# Substitutions in an antibody Fv against an HTH merR-type domain-containing protein

The target is an HTH merR-type domain-containing protein from Rhizobiaceae.

Target sequence: MSLTTAFIAELIRAANETDKLSPYEISRLLDRSIDTIRDMRRQTGIAGSHRSRDVVIDLQVASARARGLSAAEIRDVLLDAADIIRTLKIVLDGKE

Starting Fv, numbered sequentially along each chain: VH: QITLKESGPTLVKPTQTLTLTCTFSGFELWLFLRLISWIRQPPGKALEWLASIDVYDYKFYNPSLKSRLTVTKDTSKNQVVLTMTNMDPVDTATYYCARRDRHTFDYWGQGTLVTVSS VL: DIQMTQSPSSLSTSVGDRVTITCRASQDISNFLAWYQQKPGKAPKLLIYDADKLQSGVASRFSGSGSGTDFTFTISSLQPEDVATYFCQQRYTESPTFGQGTKLEIK

In silico complex, binder last:
């Protein structure tokens, strides 16, 4: 299992157990997700959104305001991060 | 079976650098929120968290001691190393290696007593 | 930095008695509090996590309650093997902090 595959699984698990995570841990997961997305975008050449809502911006806002988010909002943002990273990983693995 | 074990010197002179190694087994350090942590306890006093490290090499330090602490890891050997500079007799304590998972320290090593004296 | 203040600092009571120990956080930490048992010369053992959840393999006479700033740890019927120091730990911030401990003894 790769570190990226393990992290995707961890994001999905965290989304299903949001009540067990402190706001600090939620912010750490989101920050790591942002770094992972940016790194994978560089490796694949896939650009983020230019004129419409870029999901990275949503992740940044959620990370900064984790204490004020509902469990449902936290779940949704963690699943969004997992989906994007999974998609980028498929593209990256296809380049091999 | 999950285990952690501290190793290193038990006696250190003032001003010397302490190096402790934690060897762990029975789990993988591949989860982002799973940390290996160092915690100390002076005789008869409260536990004090020192440092933590994760699988992505993010490092976390107690702010009051940050200038004296370095934590590193060797994932191939399941080892985490703590270095603490400029030791002083007040640093005499039992040093524990512990796993932080599910937001708590769920597994601890037996600890190693480090005495700092002339 | 979140300070954790325990009360009492020591307690002496009889086998079979109900034991109550409190922990106060200097700010709201929601339910992100754990309780540990430490016997002399031994590493701490996790008993309670998330304020009121019993760790696997821990006897049911141990319990916890509270949220926010005020937390309570209870032993419903003290056993001889429960002689130890008990302490709380907050995990709400990136810098975990511990209470100073409560030493529990048998009369």
């Amino acid at each position: 299992m790769s570190l990226t595959t393990a992290f995707i699984a961890e994001l999905i698990r965290a989304a299903n157990e949001t009540d067990k995570l402190s706001p600090y841990e939620i912010s750490r997961l989101l920050d790591r997700s942002i770094d992972t997305i940016r790194d994978m975008r560089r490796q694949t050449g896939i650009a983020g959104s230019h004129r419409s809502r870029d999901v990275v911006i949503d992740l940044q806002v959620a990370s900064a305001r984790a204490r004020g988010l509902s469990a449902a909002e936290i779940r949704d943002v963690l699943l969004d991060a997992a989906d994007i990273i999974r998609t980028l990983k498929i593209v990256l693995d296809g380049k091999e | 079976q999950i285990t952690l074990k501290e190793s290193g010197p038990t006696l250190v002179k003032p001003t010397q650098t302490l190096t402790l190694t934690c060897t762990f087994s029975g789990f993988e350090l591949w989860l982002f929120l799973r940390l290996i942590s160092w915690i100390r306890q002076p005789p008869g006093k409260a536990l004090e968290w020192l440092a933590s490290i994760d699988v992505y090499d993010y490092k976390f330090y107690n702010p009051s001691l940050k200038s004296r602490l370095t934590v590193t890891k060797d994932t191939s050997k399941n080892q985490v190393v703590l270095t603490m500079t400029n030791m002083d007799p007040v640093d005499t304590a039992t040093y524990y290696c512990a796993r932080r998972d599910r937001h708590t320290f769920d597994y601890w090593g037996q600890g190693t007593l480090v005495t700092v004296s002339s | 930095d979140i300070q954790m203040t325990q009360s009492p600092s020591s307690l002496s009571t009889s086998v079979g008695d109900r034991v109550t120990i409190t922990c106060r956080a200097s700010q709201d930490i929601s339910n992100f509090l754990a309780w540990y048992q430490q016997k002399p010369g031994k590493a701490p053992k996790l008993l309670i996590y998330d304020a009121d959840k019993l760790q696997s393999g821990v006897a049911s006479r141990f319990s916890g309650s509270g949220s926010g700033t005020d937390f309570t740890f209870t032993i419903s019927s003290l056993q001889p093997e429960d002689v130890a120091t008990y302490f709380c730990q907050q995990r709400y911030t990136e810098s975990p902090t511990f209470g100073q401990g409560t030493k529990l003894e048998i009369k």

Every structure and outcome here comes from computational prediction, and none has been measured in an experiment.

## 1. VH Y58→N

VH Y58, in CDR-H2, lies against target R32 and hydrogen-bonds to both R32 and D35. What happens when asparagine takes its place?

The variant is a far poorer predicted binder, so the starting design remains the baseline. No reliable binding geometry emerges. Asparagine is short and neutral, and probably offers little to replace the tyrosine's interactions.

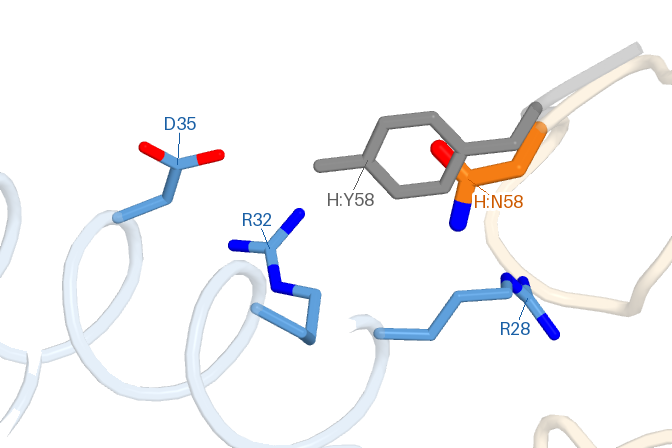
VH Y58→N is overlaid on the baseline pose near target R28, R32 and D35, with the old side chain gray, the new one orange and target residues blue. Here and below, any dashes link polar atoms that lie close in one sampled model; the text follows the consensus of the predictions, so the two can differ.

## 2. VH F32→L/Y58→D

VH F32, in CDR-H1, nestles among target F7, R28, L29 and R32 and makes a backbone hydrogen bond to E10. What if it becomes leucine while VH Y58, the partner of target R32 and D35, becomes aspartate?

The pair gives a better predicted binder and becomes the baseline. VH L32 keeps the old contacts and adds a backbone hydrogen bond to target R28, VH D58 forms a salt bridge with target R32, and VH W30 now reaches target S2. Charge may explain why aspartate is accommodated where asparagine was not, though neither substitution can be credited alone.

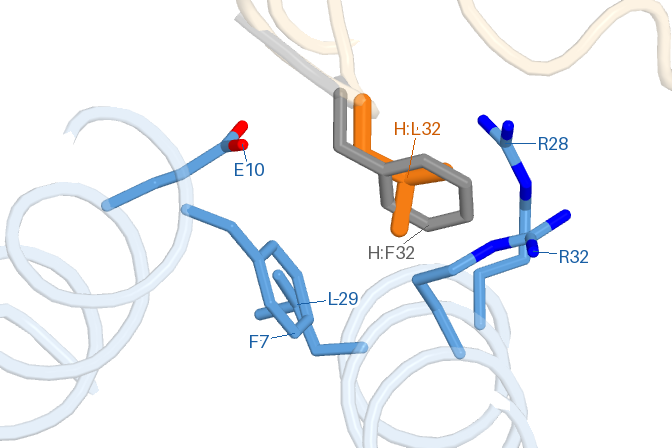
VH F32→L is shown among target F7, E10, R28, L29 and R32.

## 3. VH D54→Y

VH D54 forms a salt bridge with target R28. How does tyrosine compare as the arginine's neighbor?

It makes a much poorer predicted binder than the baseline, with no dependable placement on the target. Losing the negative charge is a likely cause, and the ring may also crowd the site.

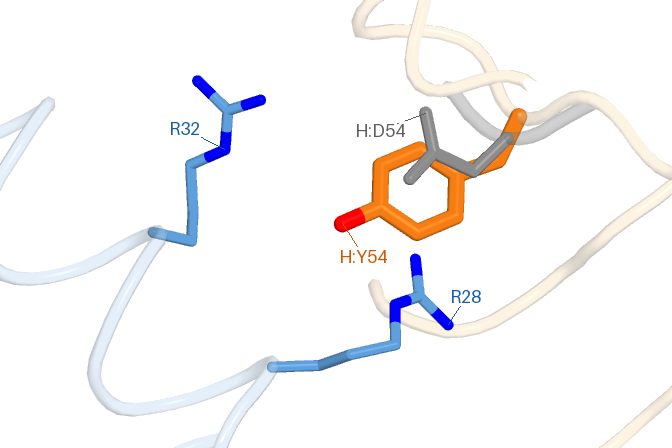
VH D54→Y is overlaid on the baseline pose beside target R28 and R32.

## 4. VL E94→P

In CDR-L3, VL E94 rests against target Y24. What does proline do here?

Predicted binding is far poorer, and the baseline keeps its glutamate. The modelled complex is too uncertain to show why, but proline restricts the backbone and removes an amide hydrogen, so it may distort the loop.

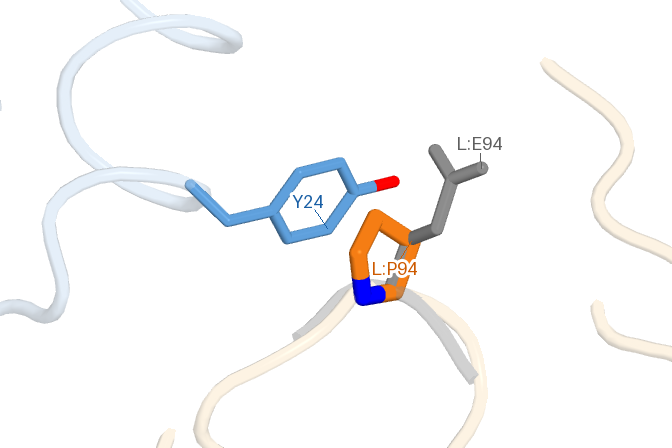
VL E94→P is superimposed on the baseline pose next to target Y24.

## 5. VH L31→N/Y56→N

VH L31 touches target E10, while VH Y56 lies against target L3 and R32. What follows when both become asparagine?

The result is a far poorer predicted binder that cannot be positioned with confidence, and neither substitution is kept. Small polar amides probably cover less of the target's helices than leucine and tyrosine do, although this trial cannot divide the loss between them.

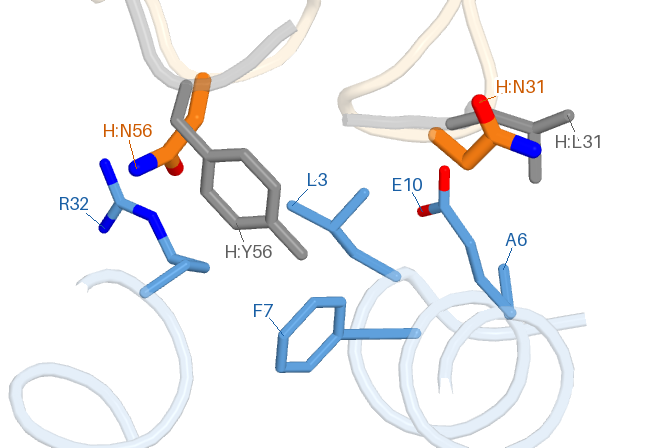
VH L31→N/Y56→N is overlaid on the baseline pose with target L3, A6, F7, E10 and R32.

## 6. VL R91→Y

VL R91 makes a salt bridge with target E25 and a hydrogen bond to the backbone of target K20. How does the design fare with tyrosine instead?

Predicted binding is about the same, and arginine stays in the baseline. The tyrosine only grazes target S22, but VH H103 picks up a hydrogen bond to the target's K20 backbone, which may offset part of the loss.

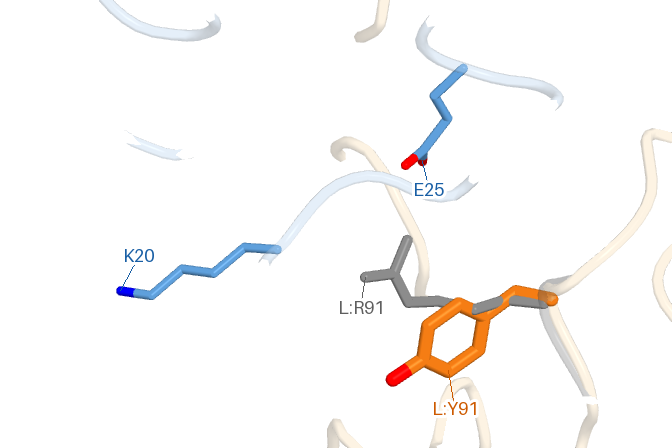
VL R91→Y appears with target K20 and E25.

## 7. VH L33→R

VH L33 sits against target E25, R28 and L29 and has a backbone hydrogen bond to E10. With both acidic and basic neighbors, what comes of placing arginine here?

A far poorer predicted binder results, with no trustworthy pose, so leucine is retained. The site probably favors a compact nonpolar side chain. Arginine could be repelled by target R28 or push the loop away from its backbone bonds.

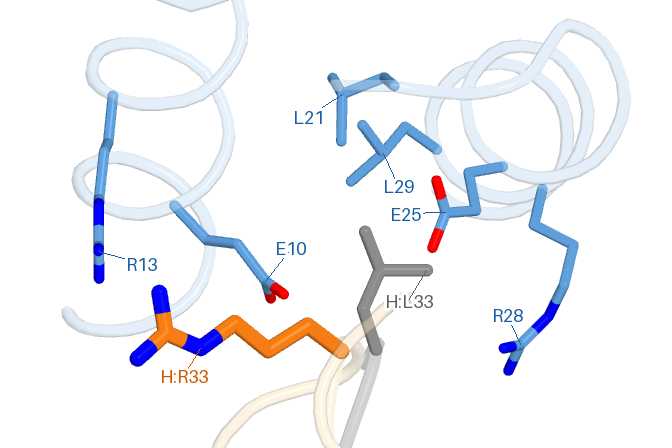
VH L33→R is laid onto the baseline pose among target E10, R13, L21, E25, R28 and L29.

## 8. VL F32→D

The ring of VL F32, in CDR-L1, covers target L21 and S22. What is the effect of exchanging it for aspartate?

This variant is a much poorer predicted binder and is set aside. Its position on the target is unresolved, but a small charged group is presumably a poor substitute for a broad nonpolar face beside a leucine.

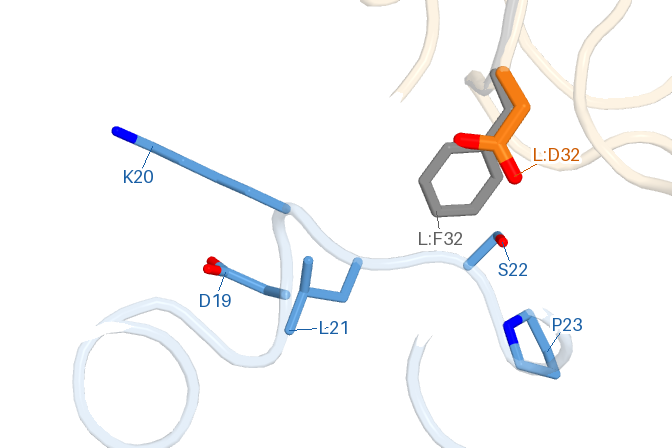
VL F32→D is overlaid on the baseline pose along target D19 through P23.

## 9. VH V55→I/F60→M

VH V55 contacts target L3, and VH F60 leans on target R28. Where do isoleucine and methionine, respectively, leave the design?

They leave it a poorer predicted binder, and the baseline stands. VH M60 still meets target R28, but VH I55 hardly reaches target L3. In addition, VH Y56 loses target L3 and VH W30 loses target S2. This suggests a disturbed fit at the target's N-terminus, though the substitutions' separate effects are unknown.

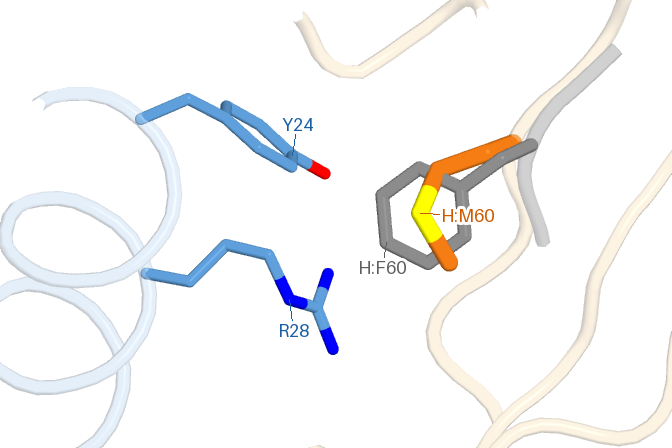
VH F60→M is shown beside target Y24 and R28.

## 10. VH W30→Y

VH W30 spreads across target M1, S2, L3 and A6. What does the smaller ring of tyrosine bring?

It brings a better predicted binder, which becomes the baseline. VH Y30 touches only target A6, so the contacts do not explain the gain. Perhaps a less bulky residue is easier to accommodate beside the end of the target chain.

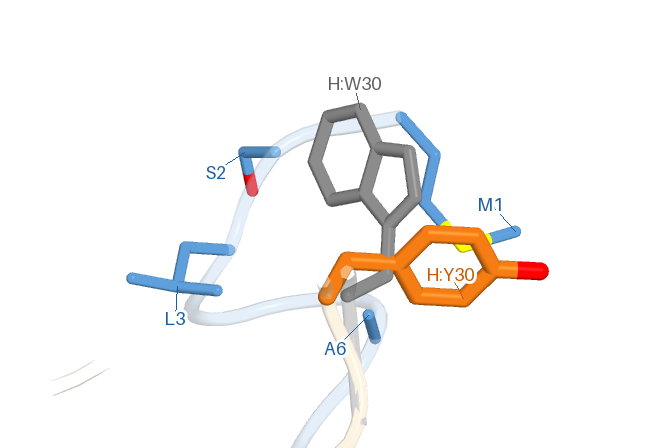
VH W30→Y appears with target M1, S2, L3 and A6.

## 11. VH Y30→I

VH Y30 now rests on target A6. What if isoleucine removes the ring altogether?

The two designs are comparable predicted binders, and tyrosine is carried forward. Isoleucine contacts target L3 instead of A6, suggesting that this position needs neither an aromatic ring nor one particular partner.

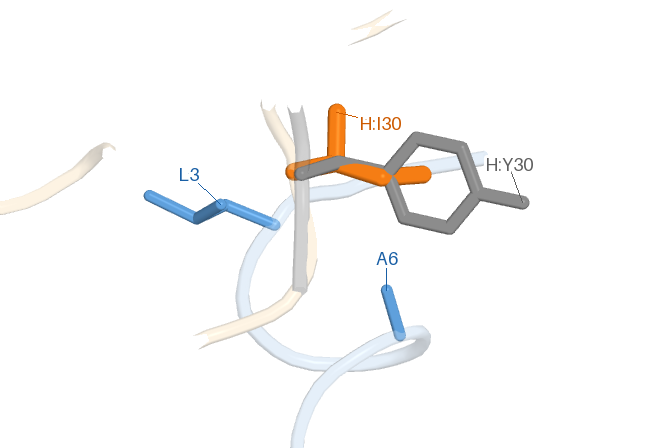
VH Y30→I is drawn with target L3 and A6.

## 12. VH Y56→Q

VH Y56 spans target L3 and R32. How does glutamine serve in its place?

The Fv becomes a far poorer predicted binder with no well-defined pose, so tyrosine stays. Both variants with an amide here have fared badly, which points to a need for the ring's flat surface against leucine and arginine. Position 56 might therefore account for trial 5, leaving the role of VH L31 open.

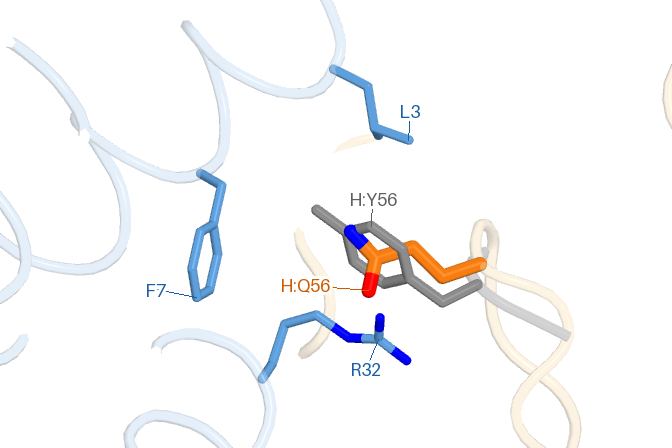
VH Y56→Q is superimposed on the baseline pose near target L3, F7 and R32.

## 13. VH V55→M

VH V55 touches target L3. What happens with methionine, also nonpolar but longer?

Predicted binding is far poorer, and the baseline keeps valine. Methionine still contacts target L3, so the contacts offer no explanation. Together with the isoleucine of trial 9, the result hints that little room exists for anything larger than valine.

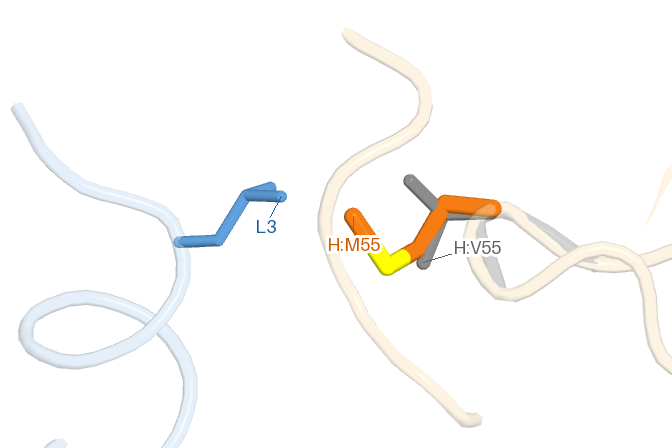
VH V55→M is shown against target L3.

## 14. VH H103→G

In CDR-H3, VH H103 makes only glancing contact with target K20. What comes of removing its side chain with glycine?

The glycine variant is a better predicted binder and takes over as the baseline. VH G103 makes a backbone hydrogen bond to target E25. Less bulk and more flexibility plausibly let the main chain approach the carboxylate.

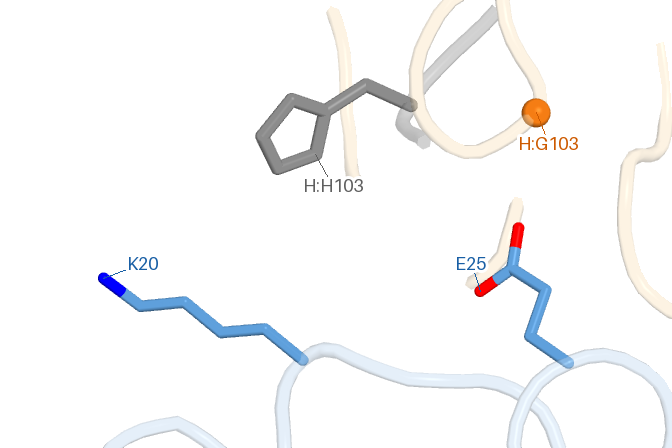
VH H103→G appears beside target K20 and E25.

## 15. VL Y92→F

VL Y92 lies against target P23. Does it matter if phenylalanine takes away the hydroxyl?

Predicted binding is essentially unchanged, and tyrosine remains. Phenylalanine keeps the contact with target P23 and adds one with R67, to no evident benefit. The ring appears to be the useful part.

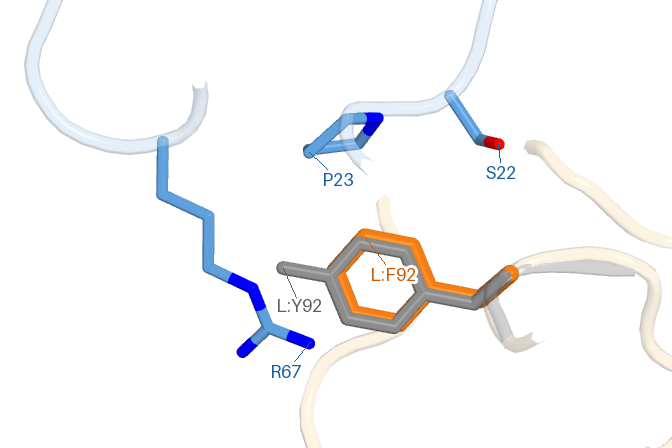
VL Y92→F is drawn with target S22, P23 and R67.

## 16. VH F60→I

VH F60 sits alongside target R28. How does the shorter, branched isoleucine compare?

It gives neither a better nor a poorer predicted binder, so phenylalanine stays. VH I60 merely brushes target Y24 and R28, and VL F32 loses a contact with target K20. The ring at VH 60 seems dispensable, which indirectly points to position 55 as the trouble in trial 9.

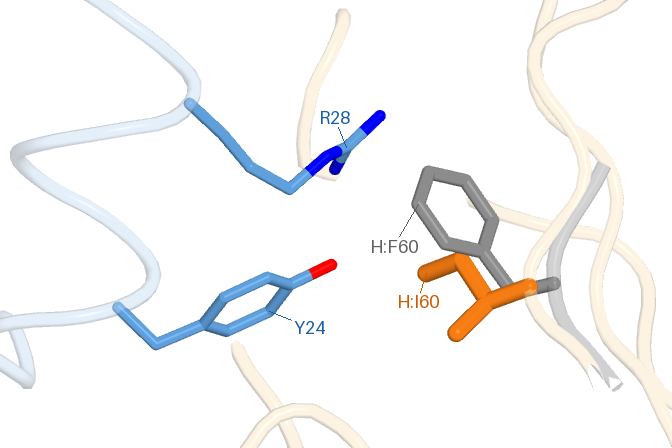
VH F60→I is shown near target Y24 and R28.

## What the target wants from a binder

The best design overall comes from trial 14. It carries VH W30→Y/F32→L/Y58→D/H103→G and is a far better predicted binder than the start, with a confidently modelled interface.

Final sequence: VH: QITLKESGPTLVKPTQTLTLTCTFSGFELYLLLRLISWIRQPPGKALEWLASIDVYDDKFYNPSLKSRLTVTKDTSKNQVVLTMTNMDPVDTATYYCARRDRGTFDYWGQGTLVTVSS VL: DIQMTQSPSSLSTSVGDRVTITCRASQDISNFLAWYQQKPGKAPKLLIYDADKLQSGVASRFSGSGSGTDFTFTISSLQPEDVATYFCQQRYTESPTFGQGTKLEIK

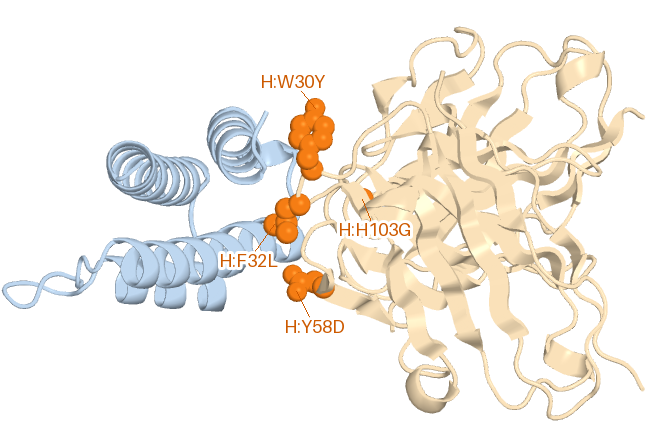
The whole final complex shows the target in pale blue and the binder in pale orange, with side chains that differ from the start as orange spheres.

The predictions favor leucines at VH 32 and 33, lying against the helical surface around target L29 with their backbones bonded to target E10. Beside them, they favor aspartates at VH 54 and 58 to pair with target R28 and R32, a small valine at VH 55 against target L3, and an aromatic ring at VH 56. Glycine is preferred at VH 103, where the backbone meets target E25, and something smaller than tryptophan at VH 30. On the light chain, VL F32 covers target L21 and S22, and a ring at VL 92 meets target P23.

VL 91, VL 92 and VH 60 each tolerate an alternative. The predictions disfavor charged replacements at VH 33 and VL 32, neutral amides at VH 56 and 58, tyrosine at VH 54, extra bulk at VH 55 and proline at VL 94.